# Mutating a minibinder against a SnoaL-like domain-containing protein

Target sequence: MASVTELVKRYYTTVDAGDAGATSALFAADASYDRPGYPTMVGQQITDFYHGERVIESGAHSLQEIIVDGDRASSRGVFSGRLKDGSETSVGFADFFLFDTEGLIAERTTYFYQAAV

Starting binder: SMKEKIVKALEKREKELEKKLRNYLERIFIGKASGGDKKEIKELEKEARKTLKELQAVQMMIAILIYS

Predicted starting complex, target first:
Amino acid sequence: MASVTELVKRYYTTVDAGDAGATSALFAADASYDRPGYPTMVGQQITDFYHGERVIESGAHSLQEIIVDGDRASSRGVFSGRLKDGSETSVGFADFFLFDTEGLIAERTTYFYQAAV
Amino acid sequence: SMKEKIVKALEKREKELEKKLRNYLERIFIGKASGGDKKEIKELEKEARKTLKELQAVQMMIAILIYS
Repeated sequence: MASVTELVKRYYTTVDAGDAGATSALFAADASYDRPGYPTMVGQQITDFYHGERVIESGAHSLQEIIVDGDRASSRGVFSGRLKDGSETSVGFADFFLFDTEGLIAERTTYFYQAAV
Repeated sequence: SMKEKIVKALEKREKELEKKLRNYLERIFIGKASGGDKKEIKELEKEARKTLKELQAVQMMIAILIYS
């Protein structure tokens, strides 16, 4: 099984590639995802979220820190989104992950912050 | 799309609020440094807090729309 650090990095590489099917497949079937702007999403709701409309043409997570303790991890950094007109906007993020024994995401929680004022 | 237009409008408002907040903060700093009118400084601080809350709401809306 890949290390928890490798699992976190794989999530961001996968979601940044824009592959909704591959991204949702990284979650356990009964996983939960809690993030601003949505009630807690569970199971199929997570898949539906990743297949939903995106306002950005492309996005990239720039990781600044990953801390691991057993099957839990936290990560933080800056997410940059490129709009279809070529402009870019960004947001600071922090994620908390719990991985199951198969290396799937059982829980993800996201918080935002402004990295530049 | 409609979401794209909303993000662009929010970004414009964000820049307006950032400029407004900087102006309030500068005036507060000058007022405190020069021994200015305490009532005027307190009113500026109230307006700065209101402006900051509005800015934070706009920034959250942008983040909700763009983040994956």

All the structures and binding effects described here were computed, and none was measured.

## Mutant 1: Y67->M

Binder Y67, in the C-terminal loop, lay against target R35, H61, F79, F93, T110 and F112. Its hydroxyl hydrogen-bonded to target H61, D95 and R108, and its backbone to R35. With Y67->M, the interaction was predicted to be strongly disfavoured, so the starting design remained the parent.

No reliable binding pose emerged. Methionine is hydrophobic, but probably could not replace a flat ring tipped with a hydrogen-bonding group.

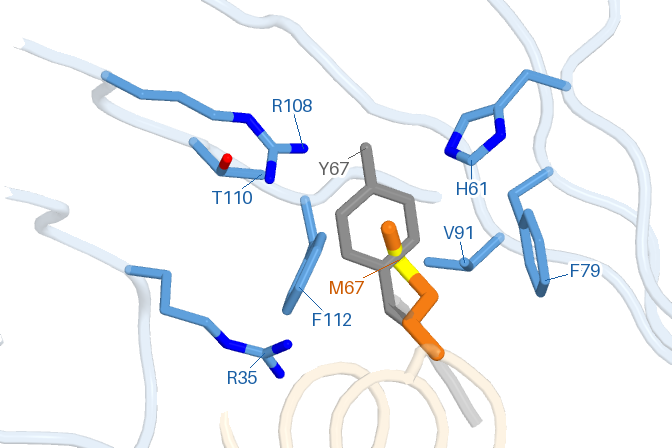
Y67->M near target R35, H61, F79, R108 and F112, with the old side chain gray, the new one orange and target residues blue. The close-ups each come from a single predicted structure, whose polar contacts are dashed; only those that persist from model to model count as bonds in the text.

## Mutant 2: E18->K

This mutation reversed the charge of binder E18, a helix 1 residue with no consistent target contact. The complex was predicted to form more readily, and the mutant became the parent.

K18 rested against target A116, as binder L55 now did too. Binder K8 picked up target L83, while binder K3 lost its packing on target E53. Alanine is uncharged, so lysine's long hydrocarbon stem may have helped by extending the contact surface.

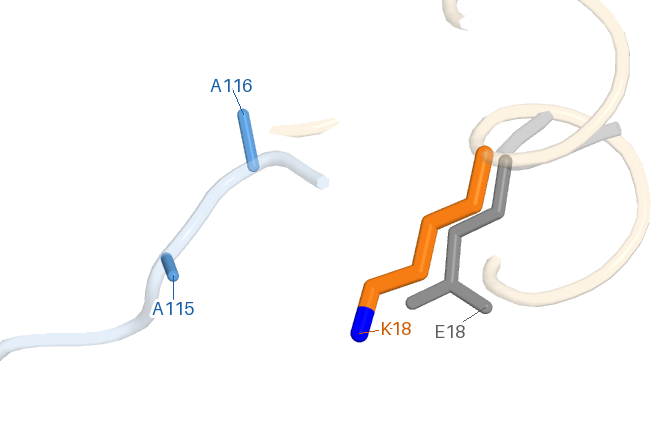
E18->K beside target A115 and A116.

## Mutant 3: Y67->N

Asparagine replaced binder Y67, whose ring sat among target F79, F93 and F112 and whose hydroxyl reached H61, D95 and R108. The modelled interaction lost a great deal of strength against the parent, which was kept.

The binder could not be placed with confidence. Asparagine can hydrogen-bond, but was presumably too short to reach those partners or fill the ring's space.

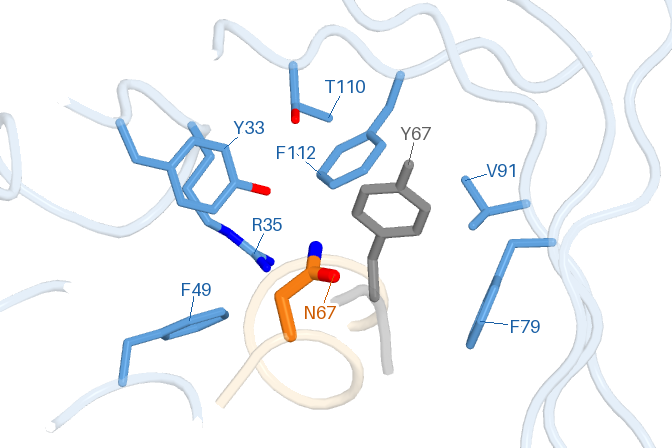
Y67->N laid onto the parent's pose, near target Y33, R35, F79 and F112.

## Mutant 4: S68->P

The binder's terminal S68 touched target F49 and made backbone hydrogen bonds to target Y11 and R108. S68->P was a predicted improvement on the parent and was carried forward.

P68 nestled against target V15, H61 and F79, and its backbone bonded to target Y33, Y50 and R108. Proline's compact ring likely added hydrophobic contact while holding the chain end in a shape suited to those polar partners.

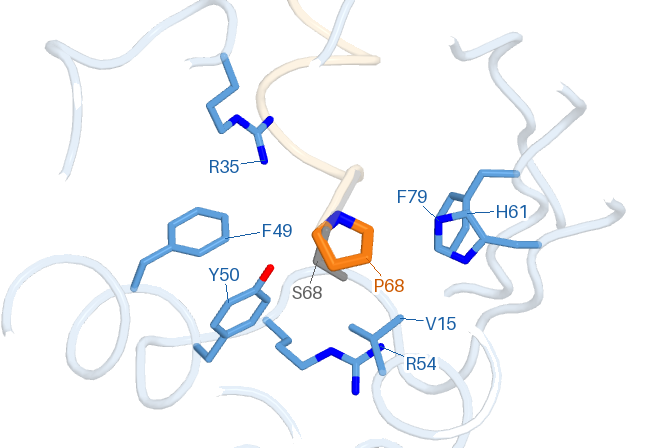
S68->P among target V15, F49, Y50, H61 and F79.

## Mutant 5: E4->D

Binder E4, in helix 1, leaned on target K84 and hydrogen-bonded to its backbone, close to the like-charged target D85. Under E4->D, predicted binding was essentially unaffected, and the parent stayed.

D4 formed a salt bridge with K84 but sat near another acid, target E53. Attraction and repulsion may have roughly balanced with either side chain.

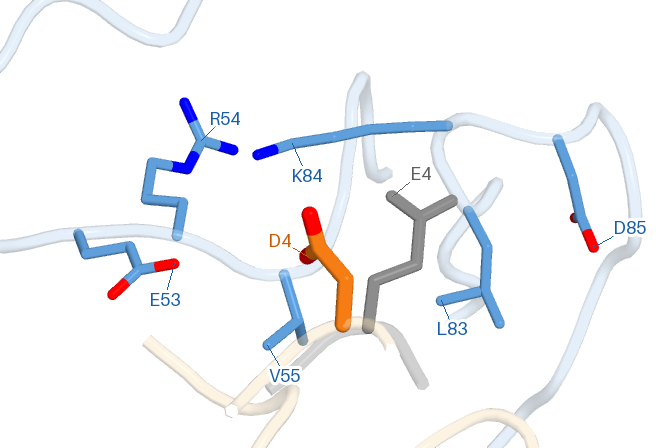
E4->D near target E53, V55, K84 and D85.

## Mutant 6: G31->A

This mutation added a methyl group at binder G31, in helix 1, which made no lasting contact with the target. The complex was expected to form about as readily as before, so glycine was retained.

A31 did not engage the target either. Alanine generally suits helices better than glycine, but any such benefit did not show here.

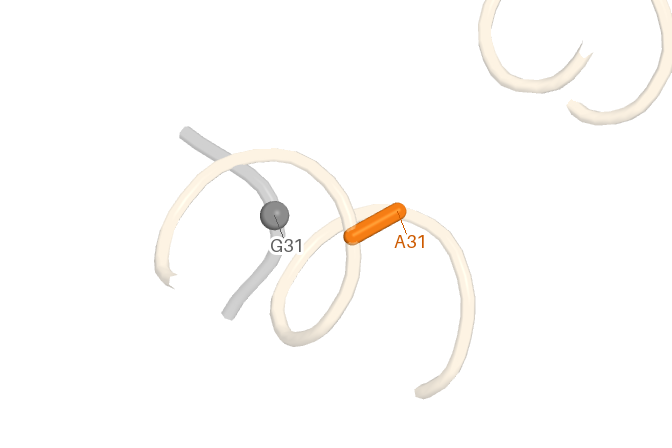
G31->A, with no target residue close enough to draw.

## Mutant 7: P68->L

Leucine took the place of binder P68, which had fitted against target V15, H61 and F79 and bonded through its backbone to Y33, Y50 and R108. The computed interaction was far weaker than the parent's, and proline stayed.

The mutant had no trustworthy pose. Since serine had been tolerated and proline preferred, the site probably needs a compact residue, and leucine may have been too bulky.

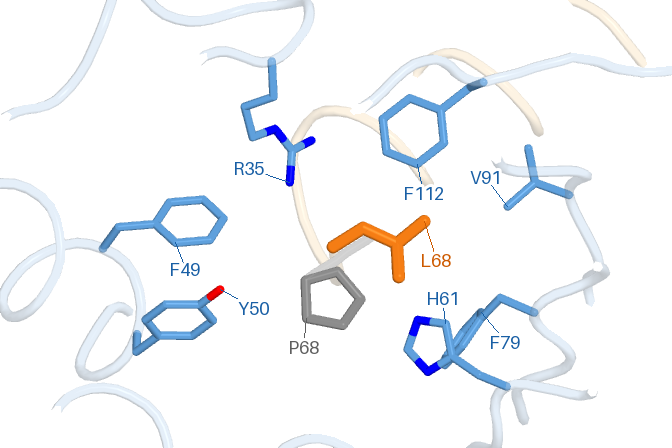
P68->L near target F49, Y50, H61 and F79.

## Mutant 8: L25->I

Binder L25, in helix 1, only grazed target V117. L25->I brought no real change in predicted binding and was not adopted.

I25 had no persistent target contact, suggesting that the brush with V117 had contributed little.

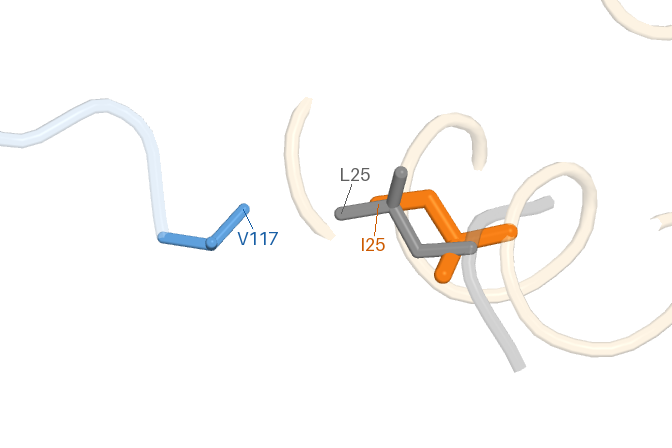
L25->I beside target V117.

## Mutant 9: K3->R

Binder K3, near the start of helix 1, lay across target E53 and V55. With K3->R, the modelled interaction was about equally favoured, so the parent was kept.

R3 preserved that packing and added a salt bridge to E53 and a hydrogen bond to its backbone. The extra bonds brought no evident gain, perhaps because water competes well for such polar groups.

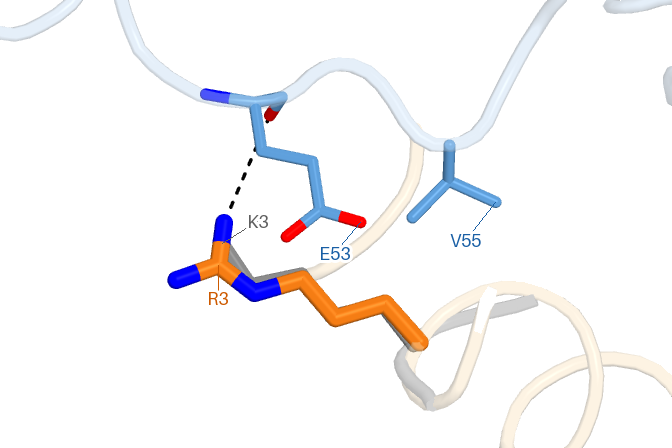
K3->R against target E53 and V55.

## Mutant 10: A9->E/E11->I

Both mutations fell in binder helix 1, where A9 had no regular target contact and E11 hydrogen-bonded to target T89. The double mutant was predicted to form its complex more readily and became the parent.

E9 stayed clear of the target, while I11 settled onto target L83 and T89. Binder E4 also gained contact with target V55, and binder I62 with target T89. Isoleucine plausibly suited the leucine and the threonine methyl group better than a charged residue did, but neither mutation was tested alone, so the credit belongs to the pair.

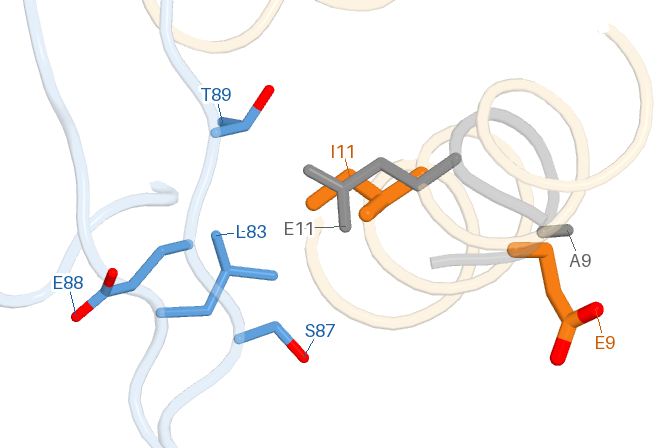
A9->E/E11->I, with target L83, S87, E88 and T89.

## Mutant 11: E4->D

In this parent, binder E4 touched target V55 and K84 and was salt-bridged to K84. Shortened to aspartate, it gave an interaction of about the same predicted strength, and the parent stayed.

D4 held the salt bridge, lost the packing and approached the like charge of target E53. Apparently either acid could serve K84, and the packing mattered little.

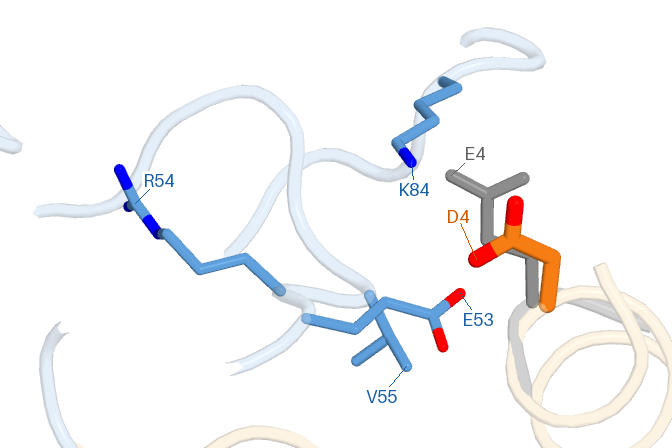
E4->D near target E53, R54, V55 and K84.

## Mutant 12: A63->G

Binder A63, in helix 2, pressed its methyl group against target V91 and F112. For A63->G, the prediction was no appreciable change from the parent, so alanine was retained.

G63 only skimmed target R35, V91 and F112, but binder I66 and Y67 now reached V91. These neighbours may have made up for the missing methyl.

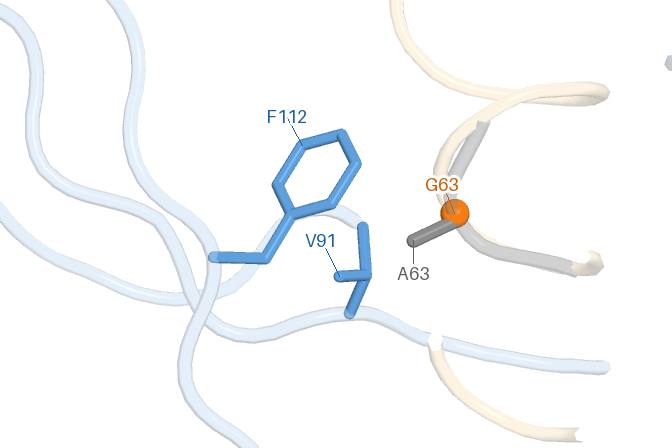
A63->G facing target V91 and F112.

## Mutant 13: R27->Q

This mutation removed the charge of binder R27, a helix 1 residue without a stable target partner. Binding was predicted to be practically unaffected, and the parent was kept.

Q27 also stayed off the interface, which probably explains the indifference.

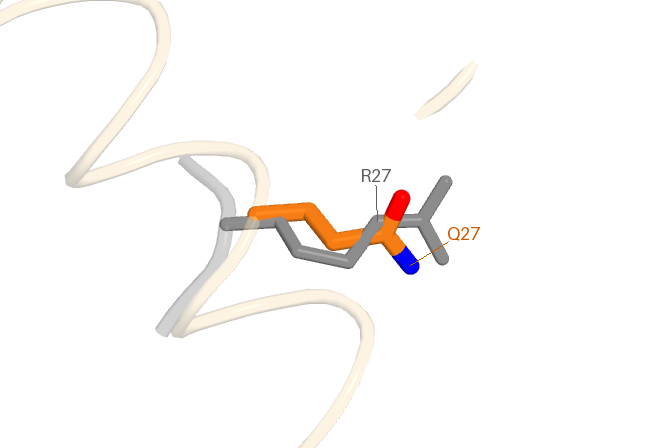
R27->Q, with no target residue near enough to show.

## Mutant 14: Y67->I

Binder Y67 still sat against target H61, F79, F93, T110 and F112, with its hydroxyl bonded to H61, D95 and R108. With Y67->I, the complex was expected to form less readily, so tyrosine stayed.

I67 kept the backbone bond to target R35 and touched target F79, V91 and F112, but the hydroxyl's bonds were gone. Binder P68 also lost its backbone bonds to target Y11 and Y33. As with methionine, hydrophobicity alone seemed insufficient.

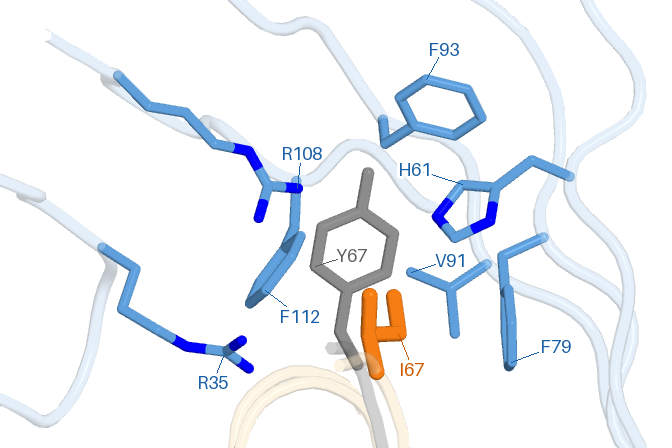
Y67->I among target R35, H61, F79, V91, F93 and F112.

## Mutant 15: Y67->D

Here a short acid replaced binder Y67, removing the ring from target F79, F93 and F112 and the hydroxyl from H61, D95 and R108. The interaction lost predicted strength against the parent, which was retained.

D67 turned to target Y38, F49 and R54, while binder P68 shifted onto target R35, V91 and F112, and binder I64 lost its backbone bond to R35. The tail probably rearranged because a carboxylate is poorly suited to an aromatic pocket containing target D95. The penalties for isoleucine and aspartate were smaller than for methionine and asparagine, but the parents differed, so they need not be better substitutes.

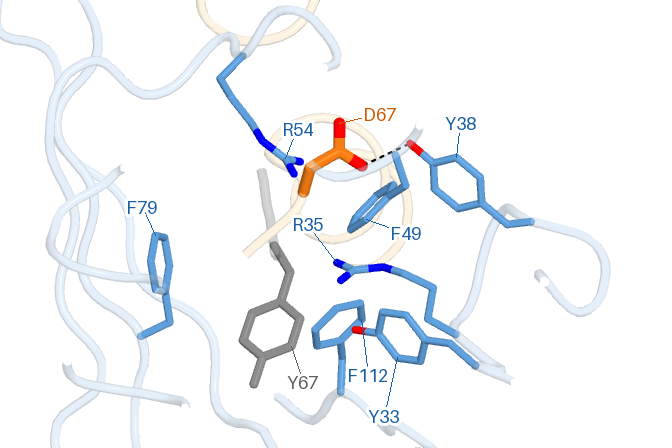
Y67->D near target R35, Y38, F49 and R54.

## Mutant 16: K3->R

Binder K3 still rested on target E53 and V55 in this parent. K3->R amounted to no meaningful change in computed binding, and lysine stayed.

R3 made the same packing contacts, this time without the salt bridge. Both arginine mutants suggest that either long, basic side chain can cover this patch.

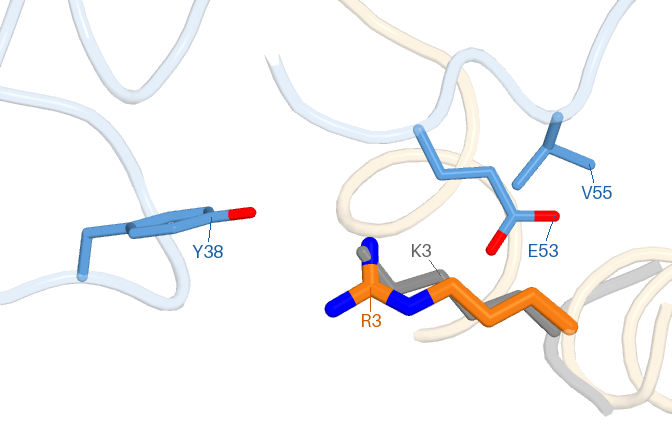
K3->R with target Y38, E53 and V55.

## The best design and what the target wants

The best design was mutant 10, which carried A9->E/E11->I/E18->K/S68->P relative to the start. It was predicted to bind far better than the starting binder, with a confidently modelled interface.

Final binder: SMKEKIVKELIKREKELKKKLRNYLERIFIGKASGGDKKEIKELEKEARKTLKELQAVQMMIAILIYP

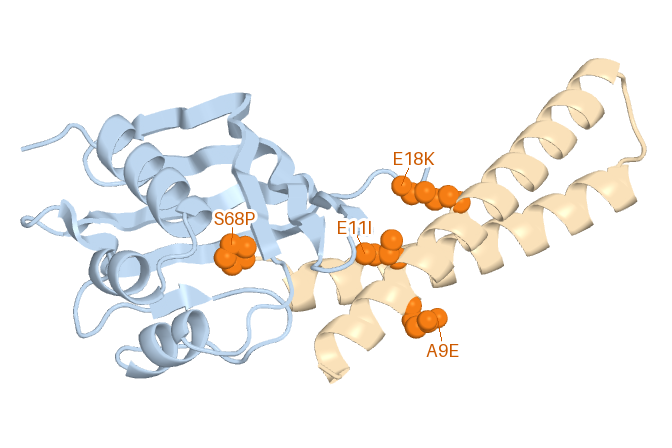
The whole final complex, with the target pale blue, the binder pale orange and the side chains that differ from the start as orange spheres.

Above all, the predictions favoured a binder ending in Y67 and P68. Tyrosine supplied both a ring for target F79, F93 and F112 and a hydroxyl for H61, D95 and R108. Compact proline fitted against target V15, H61 and F79 while its backbone bonded to Y11, Y33, Y50 and R108.

Around that anchor, the favoured surface was largely hydrophobic. Binder M60, I62, A63, I64 and I66 covered target P36, G37, I56, F79, T89, V91 and F112, though of these only A63 was varied, and it tolerated glycine. On binder helix 1, the predictions preferred lysine over glutamate at 18, and isoleucine at 11 together with glutamate at 9. Either lysine or arginine served at 3, and either acid at 4.

The changes to avoid, by these predictions, are an aliphatic or short polar residue at binder position 67 and a bulky one such as leucine at 68. The mutations at 25, 27 and 31, on or beyond the edge of the interface, offered no predicted gain.